Side-chain changes in a minibinder designed against an OmpA-like domain-containing protein

The target was an OmpA-like domain-containing protein, possibly a single domain of it.

Target sequence: MQLIYTQLRRGFLGLFMLGLLAACQSTPVIKPLFNAEQVATLKEQGFTQTDEGWELSFTDKLLFEFDAAKLTAPSRNAIQKISAALLKVGITHMRVEGHTDNEGTEAYNNKLSLARANVVADAMSASGIPRDNISVKGLGMSKPVASNASKAGKAENRRVTVIVSAP

Starting binder sequence: DFDFQEFARREREFLLRFRRLIREQGDAGIRRAAATMRVARRRGERERDPDEQAAYWFRVHVLRRILDDAEE

Here is the predicted structure of the unmutated complex.
Amino acid sequence: MQLIYTQLRRGFLGLFMLGLLAACQSTPVIKPLFNAEQVATLKEQGFTQTDEGWELSFTDKLLFEFDAAKLTAPSRNAIQKISAALLKVGITHMRVEGHTDNEGTEAYNNKLSLARANVVADAMSASGIPRDNISVKGLGMSKPVASNASKAGKAENRRVTVIVSAP
Amino acid sequence: DFDFQEFARREREFLLRFRRLIREQGDAGIRRAAATMRVARRRGERERDPDEQAAYWFRVHVLRRILDDAEE
């Protein structure tokens, strides 16, 4: 009786530990399934891998006219060419996030960053990517990538980021 | 609903004035643009009307772009 109980208890604990491991592994990290052509296209277009997927960032100076919310003709053309290349290989879902430096109120910067993200998303959609497949966020100054204490760091923070995490 | 294109249309004459001023006056134009940006920043920090606040911060943002471009 005592030996049978000990063997059953160890087996039960072993099954419990295996169940916990399976549960921990059942939803670990969703790895995007990009084929080789899609990966090659993302790299060719200048995307780099991060924890959030494939990312490409543009500074505000590169993207926008002095009046802050209109794409320059070269920028519109570049975004449309990138979008056409992505579409050609079956990449049709992305997120566009706008970012600012710390100059301005949080409320103003949230509005500015959202307006800029929408302008970029609209330009991407013009190449045939369904607009509903492009989500947008205005993150204002909440997620700096460089120091807001320097002019150069502020310039890096003033950006729009395109994120591809699944085709 | 904030429309930066409409906002820019209303402010365009003001903005073009500073681009011309810097082109024509060099350092003096740069100093006037910087002074104007400093005033706009102070007013943007204090303004409570959302539309007027947005106008001041828009001017700050654009004058920064103009001054950065002039720095080369």

All structures and binding effects described here were computational predictions, and none was measured experimentally.

Round 1 changed the binder by Met37Arg, and predicted binding was much weaker. Met37, in the second helix, had made no lasting contact with the target, yet the variant could not be placed reliably in the complex. The contacts did not explain this, although the added charge may have disturbed the binder's own fold. The starting design remained the parent sequence.

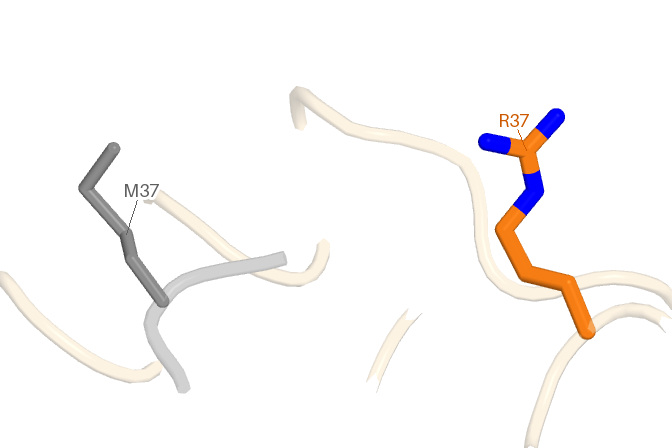
Met37Arg, with the variant laid onto the earlier pose and no target residue near enough to draw; in the close-ups, old side chains are gray, new ones orange and target residues blue. Here and below, any dashes link polar atoms that lie close in one sampled model; the text follows the consensus of the predictions, so the two can differ.

In round 2, Arg65Asn, in the third helix, was predicted to be harmless but no improvement, and it was not retained. The arginine had hydrogen-bonded to the backbone of target Phe64 and rested against Phe66, while lying near the like charge of target Arg116. Asparagine only grazed target Phe66 and Ala68. Relief of the repulsion may have offset these losses, as may new bonds from binder Gln53 to target Thr105 and from binder Arg64 to target Asp101.

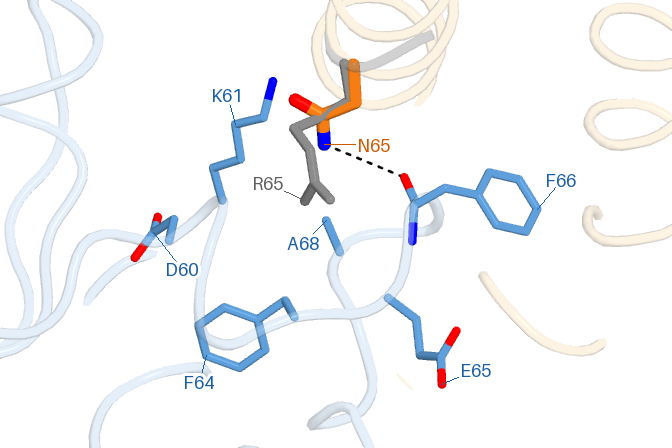
Arg65Asn with target Asp60, Lys61, Phe64, Glu65, Phe66 and Ala68.

Round 3 combined Gln5Phe and Trp57Phe, which were predicted to destabilize the complex greatly and were discarded. Gln5, in the first helix, had hydrogen-bonded to the backbone of target Ala69, and Trp57, in the third, had covered target Glu103, Gly104 and Tyr108. No dependable binding arrangement emerged for the variant. Phenylalanine lacks glutamine's polar group and offers less surface than tryptophan, so either change could have been responsible.

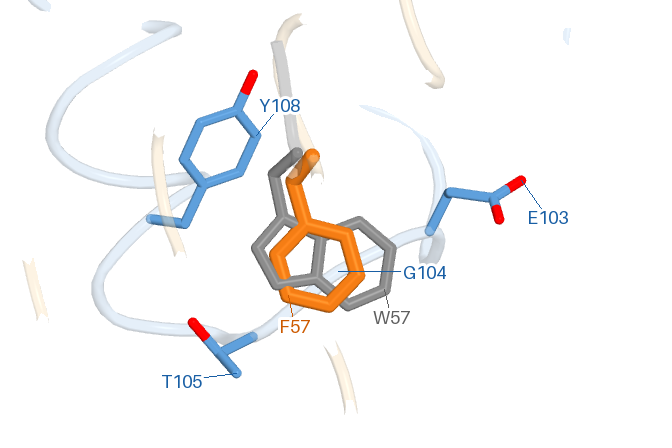
Trp57Phe with target Glu103, Gly104, Thr105 and Tyr108.

Predicted binding was stronger with Val62Asn in round 4. Valine had sat in the third helix against the target loop residues Phe66 and Asp67. Asparagine preserved that contact and added a hydrogen bond to the Asp67 backbone, suggesting that a small polar side chain suited the exposed loop. Nearby, binder Leu15 reached target Phe66 and binder Arg19 paired with target Glu65, although binder Arg12 lost its salt bridge to Asp67. This variant became the parent sequence.

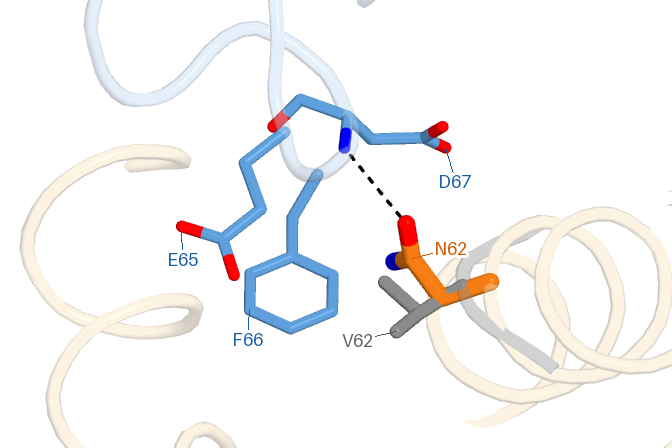
Val62Asn with target Glu65, Phe66 and Asp67.

Round 5 tested Phe4His with Arg19Lys, both in the first helix. The pair was predicted to be very harmful and was dropped. Phe4 had nestled among target Ala68, Tyr108, Lys111, Leu112 and Ala115, whereas histidine made no persistent contact. Lys19 lost the salt bridge to target Glu65 and only brushed Phe66. A more polar ring was plausibly a poor match for the largely nonpolar site, but its effect could not be separated from that of the lysine.

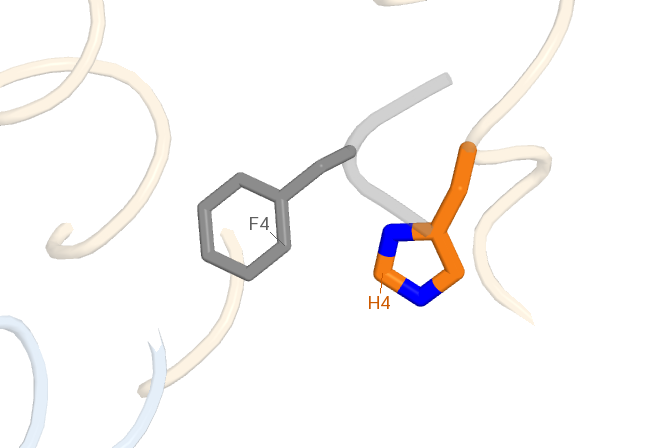
Phe4His, with the old binder laid onto the new pose and no target residue near enough to draw.

Asp68Lys, in round 6, weakened predicted binding and left the parent sequence in place. Near the end of the third helix, the aspartate had formed a salt bridge with target Lys151, while lysine found no stable partner. The charge reversal probably replaced attraction with repulsion, since this part of the target also carried Lys154 and Arg158.

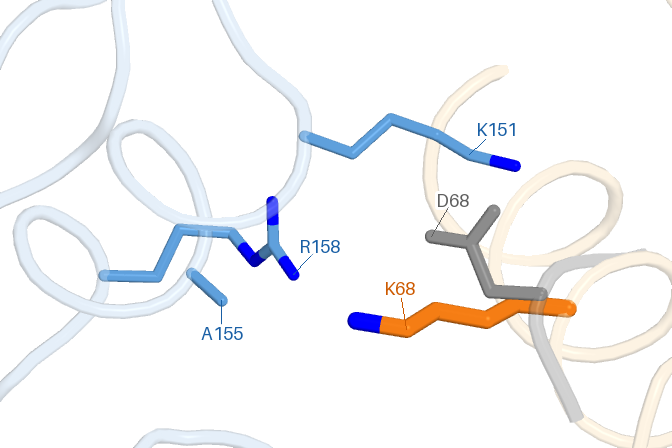
Asp68Lys with target Lys151, Ala155 and Arg158.

In round 7, Phe58His and His61Gln together were predicted to stabilize the complex. Phe58 had hydrogen-bonded to target Tyr108 through its own backbone, and His58 both bonded to the tyrosine and lay against it. His61 had touched target Asp67, Glu103 and Tyr108, with a hydrogen bond to the Glu103 backbone, but Gln61 touched only Tyr108. Salt bridges also formed from binder Arg12 to target Asp67 and from binder Arg64 to target Asp60. A better fit around Tyr108 may have contributed, though neither change was tested alone. Both entered the parent sequence.

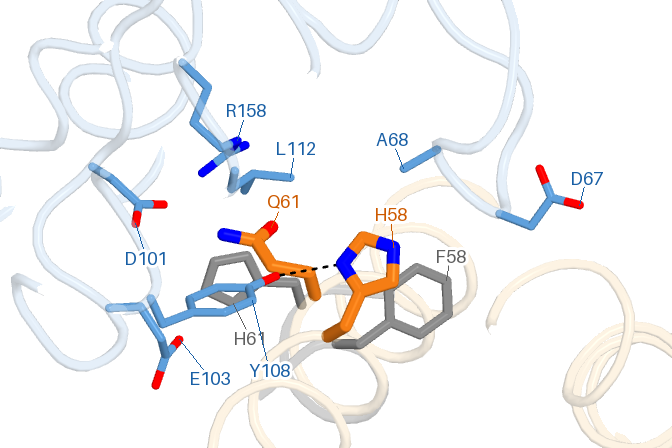
His61Gln and Phe58His with target Asp67, Ala68, Asp101, Glu103, Tyr108, Leu112 and Arg158.

Round 8 introduced Ala8Glu and Ala54Met, with essentially no change in predicted binding. Ala8 had touched target Ala69, while glutamate lay against Ala68 and hydrogen-bonded to the Ala69 backbone. Met54 reached target Tyr108 and Lys111, where alanine had only skimmed the tyrosine. However, binder Gln53 lost its hydrogen bond to target Thr105. The added contacts brought no net benefit, and both alanines were kept.

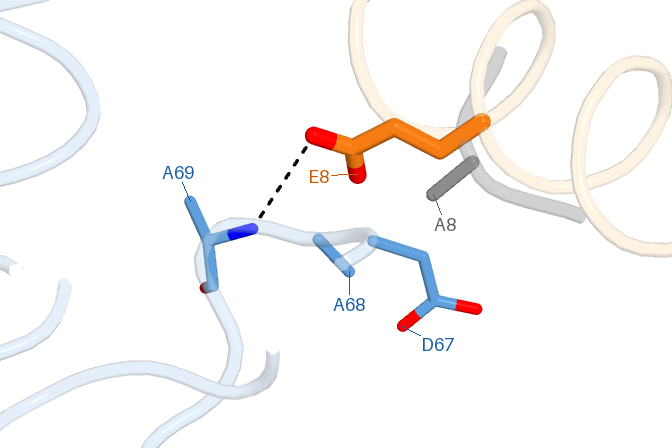
Ala8Glu with target Asp67, Ala68 and Ala69.

Asp51Thr and Gln53Arg, paired in round 9, made predicted binding far weaker and were rejected. Asp51 had made no regular target contact, whereas Gln53 had rested on target Thr105 and hydrogen-bonded to it. The variant's position on the target was uncertain. Arginine may have fitted poorly beside Thr105, or removing an aspartate from the start of the third helix may have unsettled that helix.

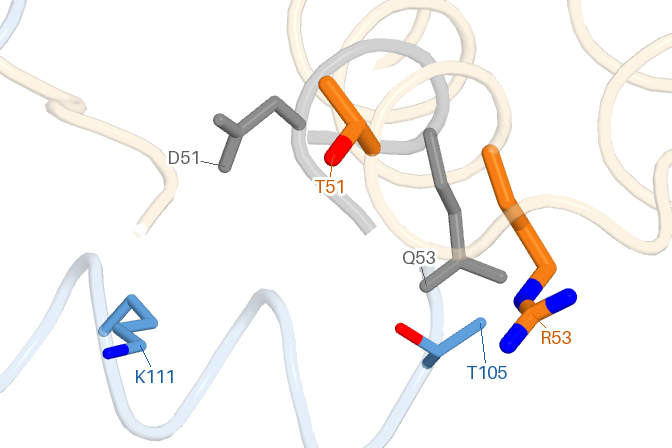
Gln53Arg and Asp51Thr with target Thr105 and Lys111.

Round 10 combined Arg41Tyr with Arg65Asn, and the complex was predicted to be much less stable. Arg41, in the second helix, had formed a salt bridge with target Glu103. Arg65 had contacted target Lys61 and Phe66 and hydrogen-bonded to the backbones of Lys61 and Phe64. No credible complex was obtained, and neither change was kept. Because Arg65Asn had been harmless in round 2, loss of the Glu103 salt bridge was the likelier cause, although the parent sequence had changed since then.

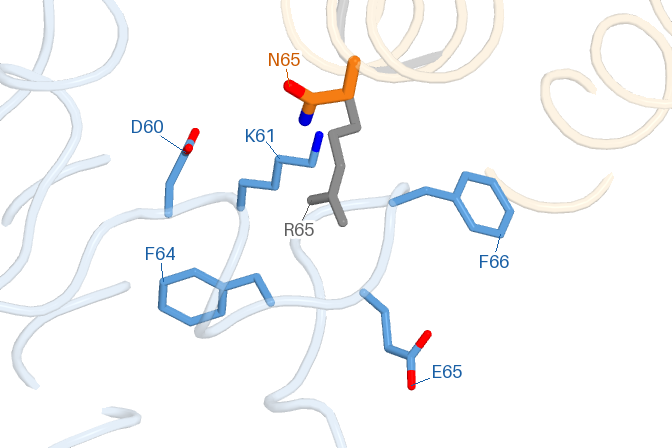
Arg65Asn, with the variant laid onto the earlier pose, beside target Asp60, Lys61, Phe64, Glu65 and Phe66.

In round 11, Gln61His and Asn62Met were predicted to be harmful and were not adopted. His61 exchanged the glutamine's contact with target Tyr108 for a hydrogen bond to target Arg116, while Met62 touched target Asp67 as asparagine had. Binder Arg64 switched its salt bridge from target Asp60 to Glu103, and binder Leu15 left Asp67. Methionine may have suited the polar loop less well, but the return to histidine could also have mattered.

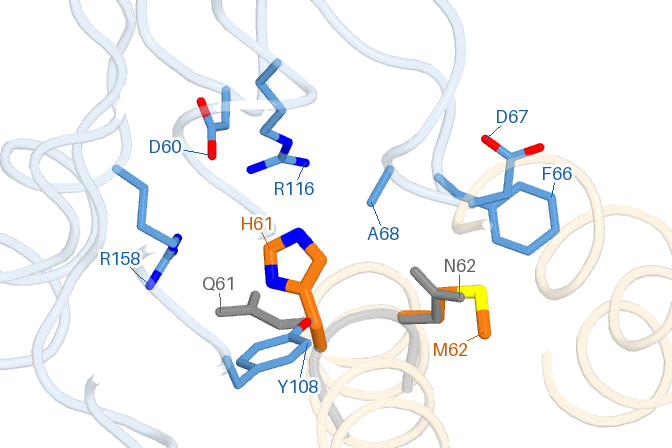
Gln61His and Asn62Met with target Asp60, Phe66, Asp67, Ala68, Tyr108, Arg116 and Arg158.

Predicted binding was weaker when round 12 paired Asn62Met with Asp68Ser, so the parent sequence stood. Met62 again lay against target Asp67. Serine gave up the aspartate's salt bridges to target Lys151 and Arg158 and made only glancing contact with Lys61. New salt bridges from binder Arg64 to target Asp101 and Glu103 did not make up the difference. The result agreed with round 6 in favoring an acid at binder position 68, though the methionine may have shared the cost.

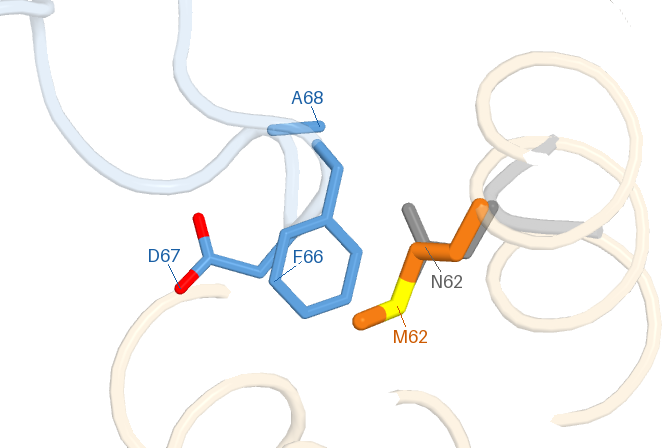
Asn62Met with target Phe66, Asp67 and Ala68.

Round 13 made the conservative changes Phe4Tyr and Arg41Lys, which were predicted to destabilize the complex severely and were set aside. Tyr4 still touched target Tyr108 and Leu112 but lost the phenylalanine's contacts with Lys111 and Ala115. Lys41 maintained the salt bridge to target Glu103. That pattern suggested, without isolating it, that the added hydroxyl fitted the nonpolar site poorly, in keeping with the Phe4His variant.

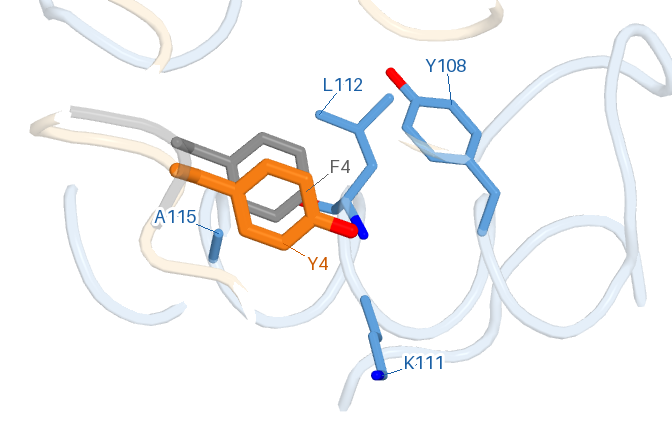
Phe4Tyr with target Tyr108, Lys111, Leu112 and Ala115.

With Trp57Glu and Arg64Ile in round 14, predicted binding was far weaker, and neither change was carried forward. Trp57 had spanned target Glu103, Gly104 and Tyr108. Arg64 had paired with target Asp60 while lying against the like-charged Arg158. The variant could not be positioned with any certainty. Glutamate removed a broad ring and would have placed a negative charge beside target Glu103, while isoleucine could form no salt bridge, so both may have contributed.

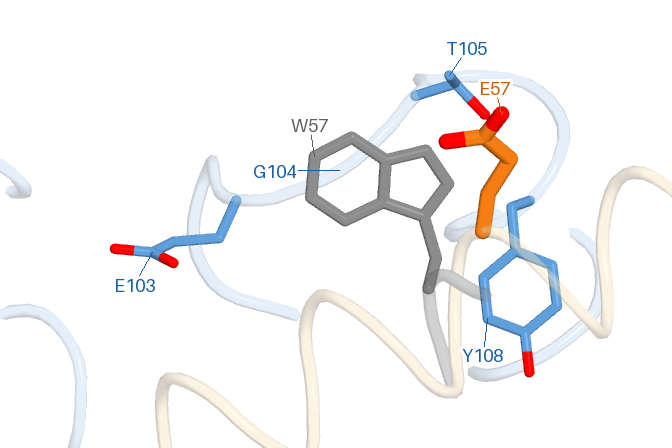
Trp57Glu with target Glu103, Gly104, Thr105 and Tyr108.

Round 15 brought Phe18Leu and Gln61Phe, which were predicted to be helpful. Binder position 18 made no sustained target contact with either side chain. Gln61 had touched target Tyr108, whereas Phe61 lay against Leu112 and Arg158, where an aromatic ring could cover nonpolar surface and meet the arginine's flat charged group. The gain came despite lost salt bridges from binder Arg64 to target Asp60 and from binder Asp68 to target Lys151. The contacts pointed to Phe61, but an indirect effect of Leu18 could not be excluded. Both joined the parent sequence.

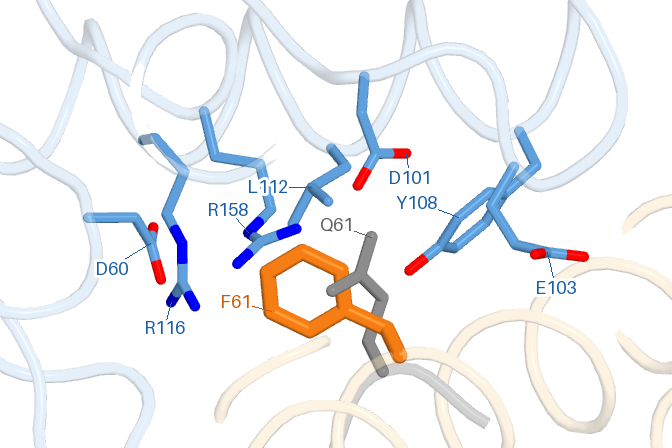
Gln61Phe with target Asp60, Asp101, Glu103, Tyr108, Leu112, Arg116 and Arg158.

In round 16, Ala8Ile and Arg19Val were predicted to be strongly harmful and were discarded. Ile8 touched target Ala69 instead of Ala68, and Val19 kept the arginine's contact with target Phe66. Elsewhere, binder Phe4 lost target Lys111, binder Gln5 lost Ala69, and binder Arg12 came near the like charge of target Lys70. Both new residues branch close to the backbone and may have shifted the first helix. Size alone at position 8 was an unlikely explanation, since the Glu8 variant had been tolerated.

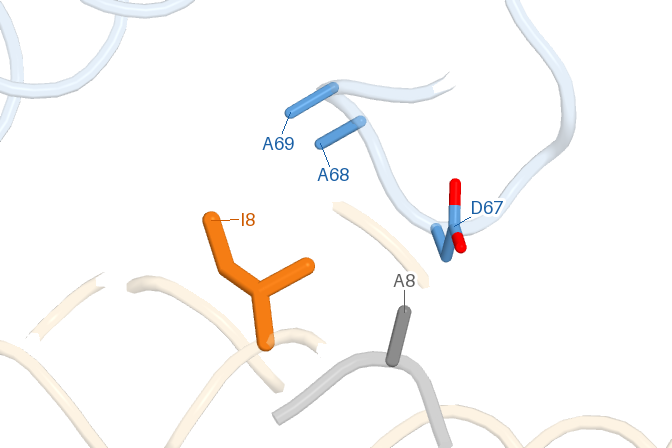
Ala8Ile with target Asp67, Ala68 and Ala69.

Leu16Tyr and Arg65Val, tested in round 17, greatly weakened predicted binding and were not kept. Both original residues had rested against target Phe66, and both replacements only grazed it. Valine also lost the arginine's contact with target Lys61 and its hydrogen bond to the Phe64 backbone. Loosening the hold on Phe66 from the first and third helices at once may explain why this variant fared worse than Arg65Asn alone.

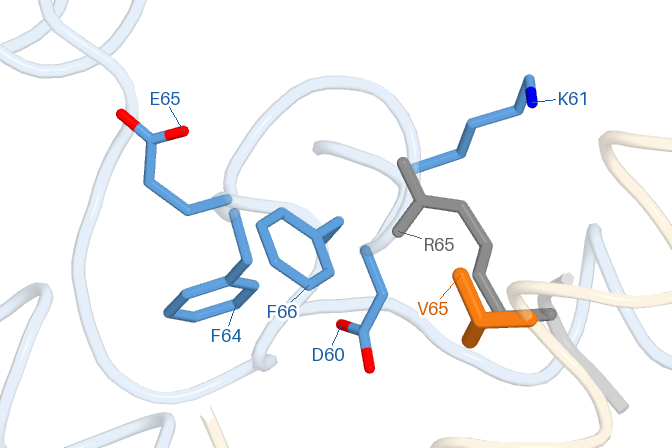
Arg65Val with target Asp60, Lys61, Phe64, Glu65 and Phe66.

Round 18 made the single change Trp57Tyr, which was predicted to destabilize the complex, so tryptophan was retained. Tyrosine kept the contacts with target Gly104 and Tyr108 and gained Thr105, but it lost Glu103, as did binder Val60. The larger tryptophan ring appeared to span this loop and the adjoining helix better, consistent with the results for the Phe57 and Glu57 variants.

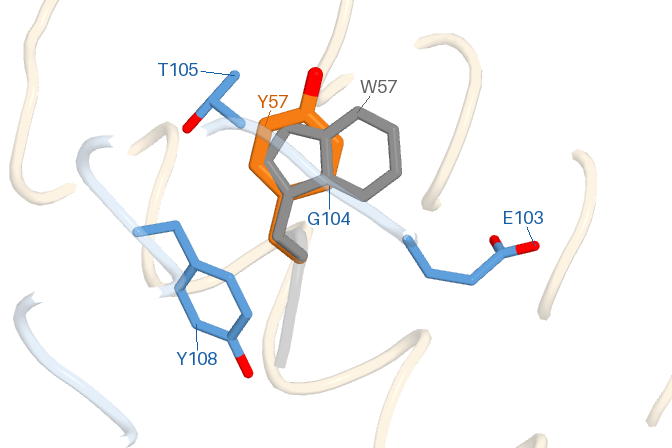
Trp57Tyr with target Glu103, Gly104, Thr105 and Tyr108.

Predicted binding was much weaker with Arg65Glu in round 19, and the parent sequence was unchanged. Glutamate still touched target Phe66 but lost the Lys61 contact and the hydrogen bond to the Phe64 backbone. Binder Asp68 also traded its salt bridge with target Arg158 for one with Lys151. Since neutral asparagine had been tolerated in an earlier parent sequence, the lost hydrogen bond was probably not the whole cause, and a negative charge near target Asp60 and Glu65 may have added repulsion.

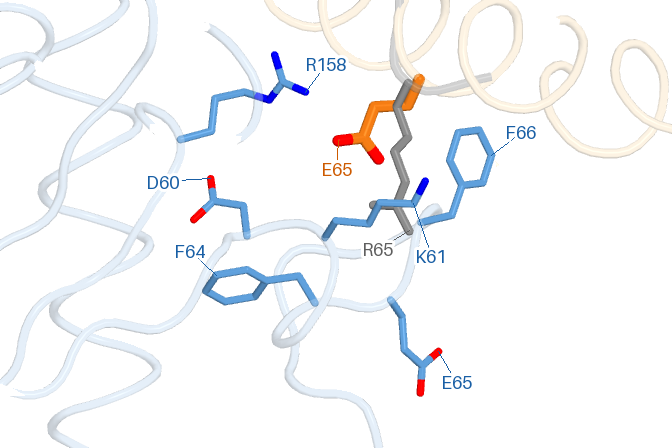
Arg65Glu with target Asp60, Lys61, Phe64, Glu65, Phe66 and Arg158.

The best design overall came from round 15 and differed from the start by Phe18Leu, Phe58His, His61Phe and Val62Asn. Its predicted binding was much stronger than that of the starting design, and its interface was modelled with confidence.

Final binder sequence: DFDFQEFARREREFLLRLRRLIREQGDAGIRRAAATMRVARRRGERERDPDEQAAYWHRVFNLRRILDDAEE

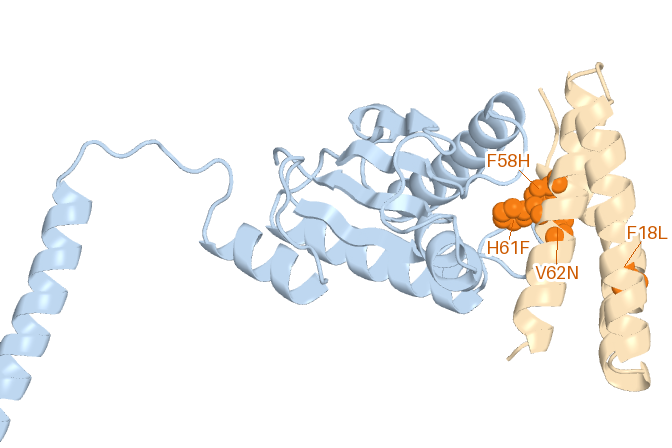
The final complex, with the target in pale blue, the binder in pale orange and side chains that differ from the start as orange spheres.

Taken together, the predictions favored aromatic side chains against the target helix carrying Tyr108 and Leu112. Binder Phe4 filled the site extending to Lys111 and Ala115, Trp57 spanned Tyr108 and the Glu103 loop, His58 hydrogen-bonded to Tyr108, and Phe61 met Leu112 and Arg158. Along the target's Phe66 loop, they favored keeping binder Leu15, Leu16, Arg19, Arg65 and Ile66 around the exposed ring. Asparagine was preferred at binder position 62, although its contacts with that loop did not persist in the final model.

The predictions also favored matched charges around these contacts: a basic residue at binder position 41 for target Glu103, and acids at binder positions 68, 69, 71 and 72 for target Lys61, Lys151 and Arg158. Single changes argued against a smaller ring at binder position 57, charge reversal at 65 or 68, and arginine at 37. Paired changes suggested, less certainly, avoiding polar rings at position 4 and methionine at 62.